A phenylalanine sits beside a tryptophan on a loop of the target, a phage protein from Bacillaceae, where both chains of an antibody Fv meet it. The structures and outcomes below all come from computational prediction, and none is measured in a lab.

Target sequence: MNEIFTDYGIAIHEKDGRYFYTTDSGWFVSRDVTFEITKAEAEKAQLNAQEAYIILMKYERLGKYKF

Starting Fv: VH: EVQLVESGGGLVQPGGSLRLSCAASGFLIIFGAIHWVRQAPGKGLEWLGEINLVRGKTDYADSVKGRFTISADTSKNTAYLQMNSLRAEDTAVYYCARPQRVSGGGFRLYWGQGTLVTVSS VL: DIQMTQSPSSLSASVGDRVTITCRASQDISDDLAWYQQKPGKAPKLLIYSASTLQSGVPSRFSGSGSGTDFTLTISSLQPEDFATYYCQQYDSKPYTFGQGTKVEIK

Numbering is sequential along each chain. Binder residues carry HC (heavy chain) or LC (light chain), and residues without a prefix belong to the target. At the start, HC L109, LC Q89 and LC Y96 surround that phenylalanine, F28. CDR-H1 and CDR-H2 lie against a helical face bearing Y53, L56 and E60, while CDR-H3 forms salt bridges with E3, D24 and D32. Each variant is made from the template, the best design so far, and compared with it.

HC I30→M/P99→H/F107→Y is predicted to be advantageous. HC M30 rests on Y53 as the isoleucine did. In CDR-H3, HC P99 only grazed the loop, whereas histidine packs against V29 and S30 and hydrogen-bonds to the S30 backbone. HC F107 lay on V29 and S30; tyrosine contacts D24 and S30 through D32, hydrogen-bonding to the R31 and D32 backbone and the D32 side chain. Satisfying these polar groups plausibly helps, though no mutation can be credited alone. All three enter the template.

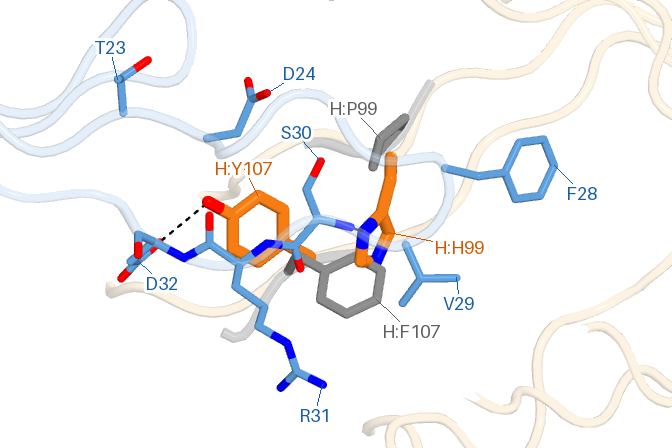
HC F107→Y and HC P99→H near target D24, S30, R31 and D32, with old side chains gray, new ones orange and target residues blue. The close-ups each come from a single predicted structure, whose polar contacts are dashed; the text goes by what most predictions agree on, which may be fewer bonds.

HC L53→Q/R55→K/S103→L is predicted to be tolerated, with no clear gain. In CDR-H2, glutamine keeps the backbone hydrogen bond to Y53, and lysine keeps the E60 salt bridge while giving up arginine's packing on E60 and F67. HC 103 only brushes T6 either way. The polar links survive, and the template is unchanged.

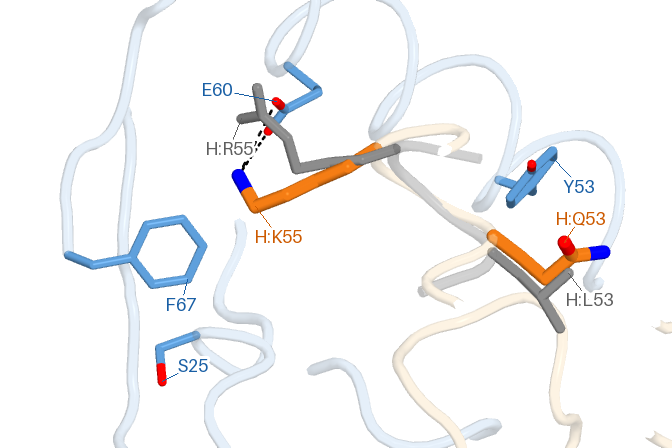
HC R55→K and HC L53→Q with target Y53, E60 and F67.

With HC V54→P, the Fv is more likely to bind, by the model. Valine lay against L56 and E60, and proline lies against Y53 and L56. Its ring offers a compact nonpolar surface to the helix and may also steady CDR-H2. The proline is carried forward.

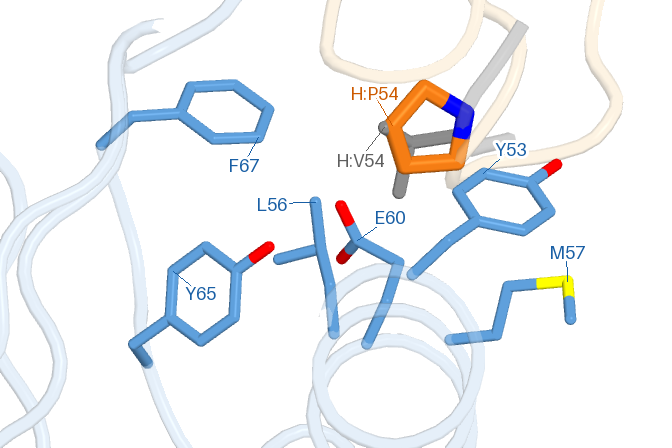
HC V54→P beside target Y53, L56 and E60.

HC F31→I/P54→L with LC Y96→D is predicted to diminish binding sharply. HC F31 in CDR-H1 spanned Y8, I10, A49, A52 and Y53, but isoleucine reaches only A49 and Y53. HC L54 keeps proline's partners and adds M57. In CDR-L3, aspartate all but loses the tyrosine's contact with W27 and F28, and puts a charge beside their rings. Removing two aromatics from nonpolar patches is a likely cause, though the effects cannot be separated.

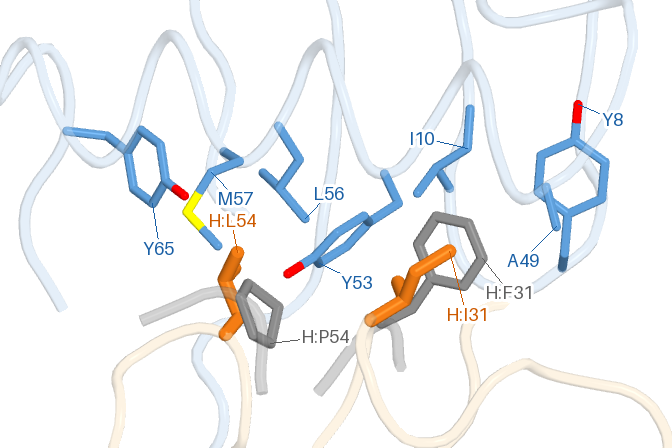
HC F31→I and HC P54→L with target Y8, I10, A49, Y53 and L56.

For HC G32→Y/R101→I with LC Q89→W, the prediction is severely damaging. The variant has no reliable placement on the target, so its contacts are unknown. In the template, HC G32 skims D24, HC R101 packs against G9 and pairs with D32, and LC Q89 touches F28. Isoleucine cannot form that salt bridge, and either new ring might crowd the interface.

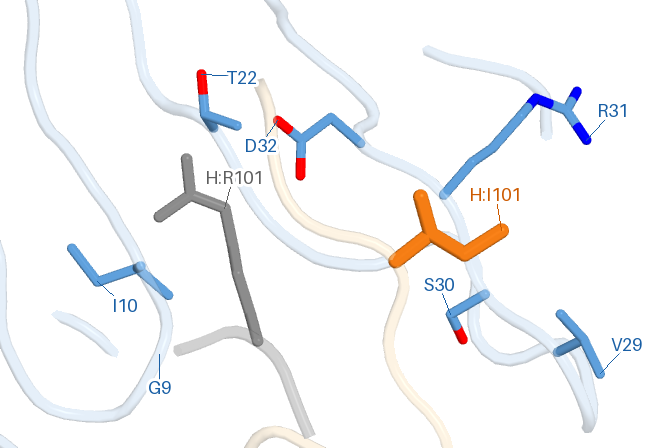
HC R101→I, with the variant overlaid on the template's pose, near target G9 and D32.

HC L28→T leaves the Fv far less likely to bind, by the model. This CDR-H1 leucine touched Y8, and threonine touches both Y8 and A49, so local contacts do not explain the drop. Elsewhere, HC V37 and HC A97 lose F28 and HC L53 loses its bond to Y53, suggesting a shift of the whole Fv.

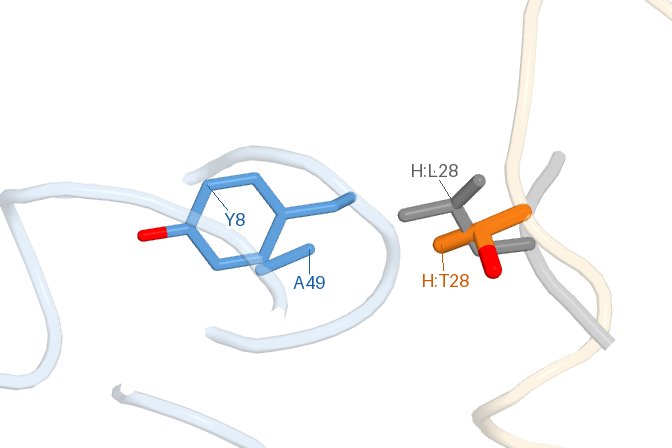
HC L28→T next to target Y8 and A49.

HC N52→A/H99→R/Y107→F is predicted to be strongly damaging. HC N52 was only marginally in contact with G26, and alanine has no stable partner. Arginine keeps histidine's bond to S30 and adds salt bridges with D24 and D32, plus broader contact along the loop. HC F107, however, makes none of the tyrosine's hydrogen bonds and touches only V29, while HC V37 and HC W47 lose F28. The new salt bridges evidently do not offset the other changes.

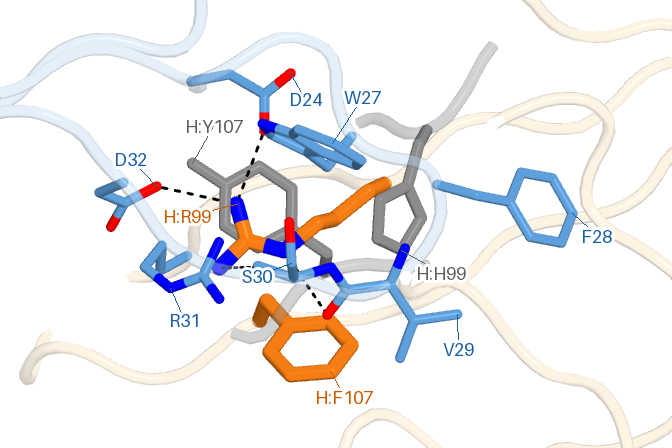
HC H99→R and HC Y107→F with target D24, V29, S30, R31 and D32.

The model expects HC L53→D to diminish binding. Aspartate contacts F67, but the backbone bond to Y53 disappears, and HC P54 slips off L56. Since glutamine kept that bond, the trouble may be the short, negatively charged side chain, in a loop that faces E60.

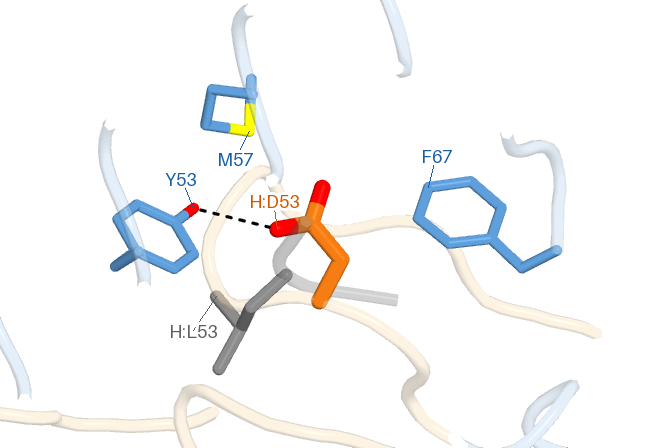
HC L53→D with target Y53, M57 and F67.

LC P95→L is predicted to boost binding substantially. Neither residue at this CDR-L3 position makes a lasting target contact, so the effect appears indirect. HC H35 now hydrogen-bonds to the G26 backbone and packs against W27, and HC L53 gains a backbone bond to R61, while HC L28 leaves Y8 and LC Y49 eases off V29. Releasing the proline next to LC Y96 may let the chains settle better around the target loop. The leucine joins the template.

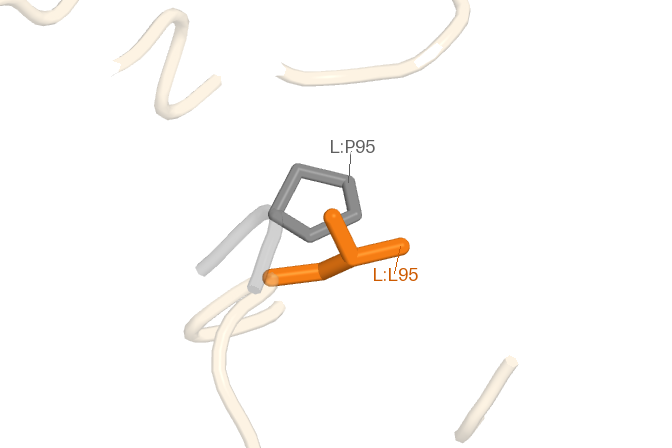
LC P95→L, with no target residue close enough to be drawn.

By the model, HC L109→T makes binding much less likely. Both side chains at this CDR-H3 position only graze F28, so direct contact explains little. HC R98 gains a salt bridge with D24, but HC H35 loses W27 and HC L53 loses R61. Leucine may support the pocket around F28 in a way that a smaller, polar residue cannot.

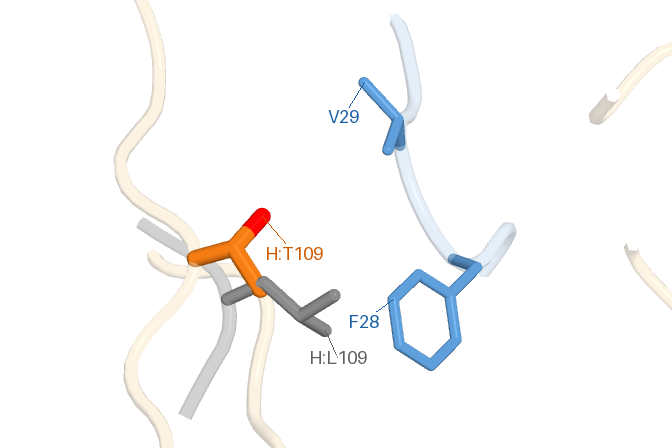
HC L109→T near target F28 and V29.

LC Y49→F is predicted to be neutral. Either framework ring lies at the edge of contact with V29, so the hydroxyl seems dispensable. HC L109 moves closer to F28 without evident benefit, and the template keeps its tyrosine.

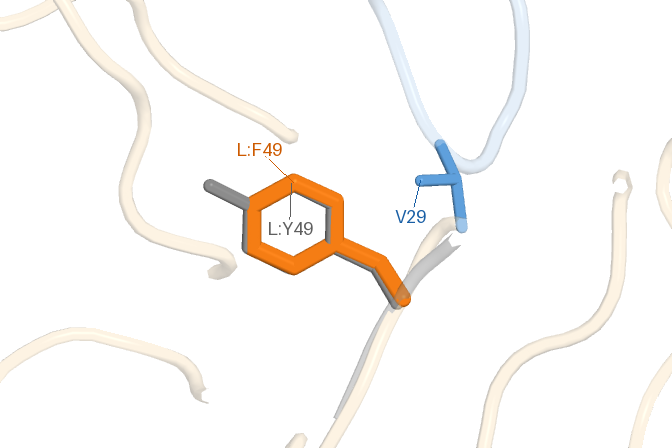
LC Y49→F beside target V29.

HC L53→G/P54→I with LC A34→Y is expected to diminish binding greatly, and no trustworthy complex emerges. In the template, HC L53 bonds through the backbone to Y53 and R61, HC P54 covers Y53, L56 and E60 and also bonds to R61, and LC A34 in CDR-L1 just reaches V29. The pair of HC mutations could loosen CDR-H2, or the tyrosine could crowd V29.

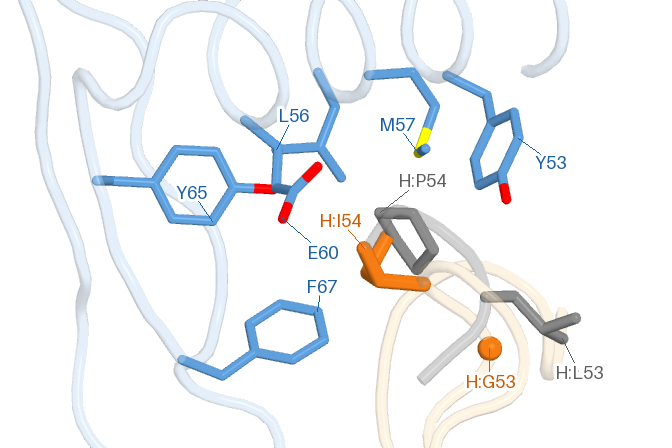
HC P54→I and HC L53→G with target Y53, L56 and E60.

The prediction for HC E50→L is damaging. Glutamate hardly touched G26, whereas leucine packs against F67, and HC N52 picks up Y65 and F67. HC P54 gains a backbone bond to Y53 but stops packing on it, and HC L53 loses both backbone bonds. CDR-H2 seems to trade its hold on the helix for less useful contacts near the target's C-terminus.

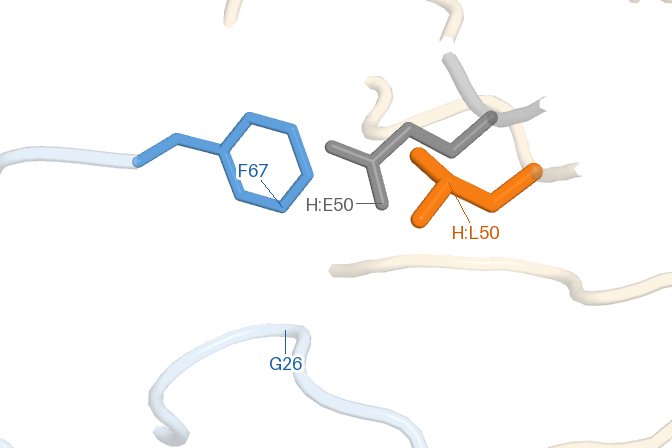
HC E50→L with target G26 and F67.

HC P54→A/H99→K/Y107→F is far less likely to bind, by the model. Alanine merely skims the helix that proline covered. Lysine, like arginine earlier, keeps the S30 bond and adds salt bridges with D24 and D32, while phenylalanine again retreats to V29 without hydrogen bonds. Both variants with a basic HC 99 also lack HC Y107, so the charge itself cannot be blamed.

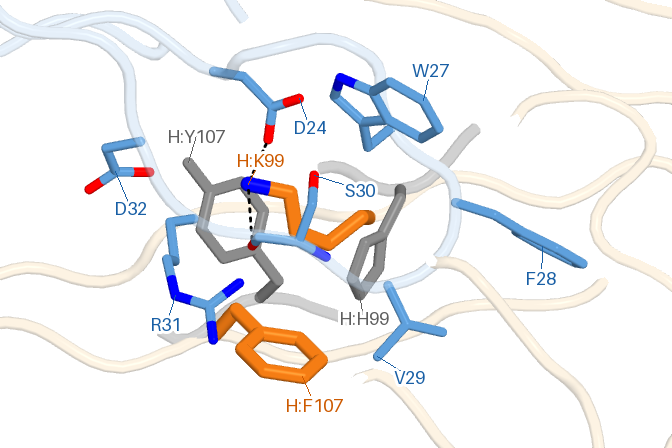
HC H99→K and HC Y107→F with target D24, V29, S30 and D32.

HC Y107→I is predicted to be highly damaging. Isoleucine only brushes V29 and S30, giving up the packing on D24 and R31 and all the hydrogen bonds to R31 and D32. New polar links from HC R101 and HC S103 to E3 do not compensate. This single mutation shows that the tyrosine matters, and the phenylalanine variants suggest its hydroxyl is part of the reason.

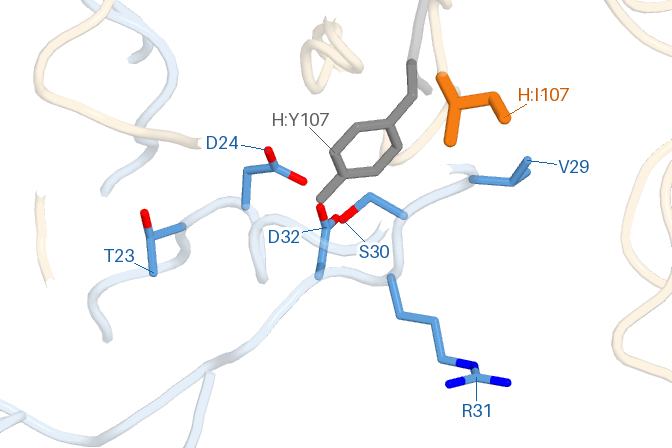
HC Y107→I with target D24, S30, R31 and D32.

LC Y96→M is expected to diminish binding. Tyrosine lay against both W27 and F28, and methionine keeps only F28. HC H35 also loses W27, and F28 exchanges HC W47 and LC Q89 for HC L109 and LC Y36. A flexible chain seems a poor substitute for a ring spanning both aromatics.

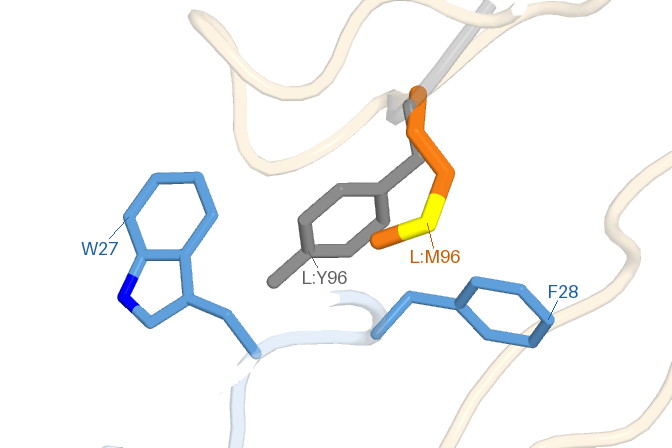
LC Y96→M against target W27 and F28.

The best design carries HC I30→M/V54→P/P99→H/F107→Y and LC P95→L. Its interface is modelled with confidence, and it is predicted to be far more likely to bind than the starting Fv.

Best design: VH: EVQLVESGGGLVQPGGSLRLSCAASGFLIMFGAIHWVRQAPGKGLEWLGEINLPRGKTDYADSVKGRFTISADTSKNTAYLQMNSLRAEDTAVYYCARHQRVSGGGYRLYWGQGTLVTVSS VL: DIQMTQSPSSLSASVGDRVTITCRASQDISDDLAWYQQKPGKAPKLLIYSASTLQSGVPSRFSGSGSGTDFTLTISSLQPEDFATYYCQQYDSKLYTFGQGTKVEIK

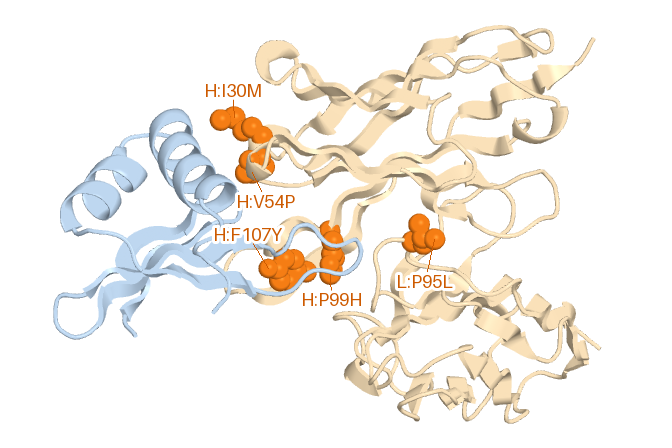
The whole final complex, with the target pale blue, the binder pale orange and side chains that differ from the start as orange spheres.

The predictions favor a largely nonpolar pocket between the chains for F28, lined by HC V37, HC W47, HC A97, HC W111, LC Q89 and LC F98. They favor an aromatic LC Y96 and HC H35 against W27, with leucine at LC 95 in indirect support. The stretch from S30 to D32 suits side chains that both pack and hydrogen-bond, most clearly HC Y107, accompanied by HC H99 and a salt bridge from HC R101. The helical face suits an aromatic HC F31 near A49 and Y53, a compact HC P54 on Y53 and L56, and a basic HC 55 opposite E60.

The predictions weigh against threonine at HC 28 or HC 109, leucine at HC 50, aspartate at HC 53, and replacing the tyrosines at HC 107 or LC 96. Added bulk at HC 32, LC 34 and LC 89 is suspect, though seen only in combinations. Extra salt bridges do not appear to make up for lost packing and hydrogen bonds along the target's loop.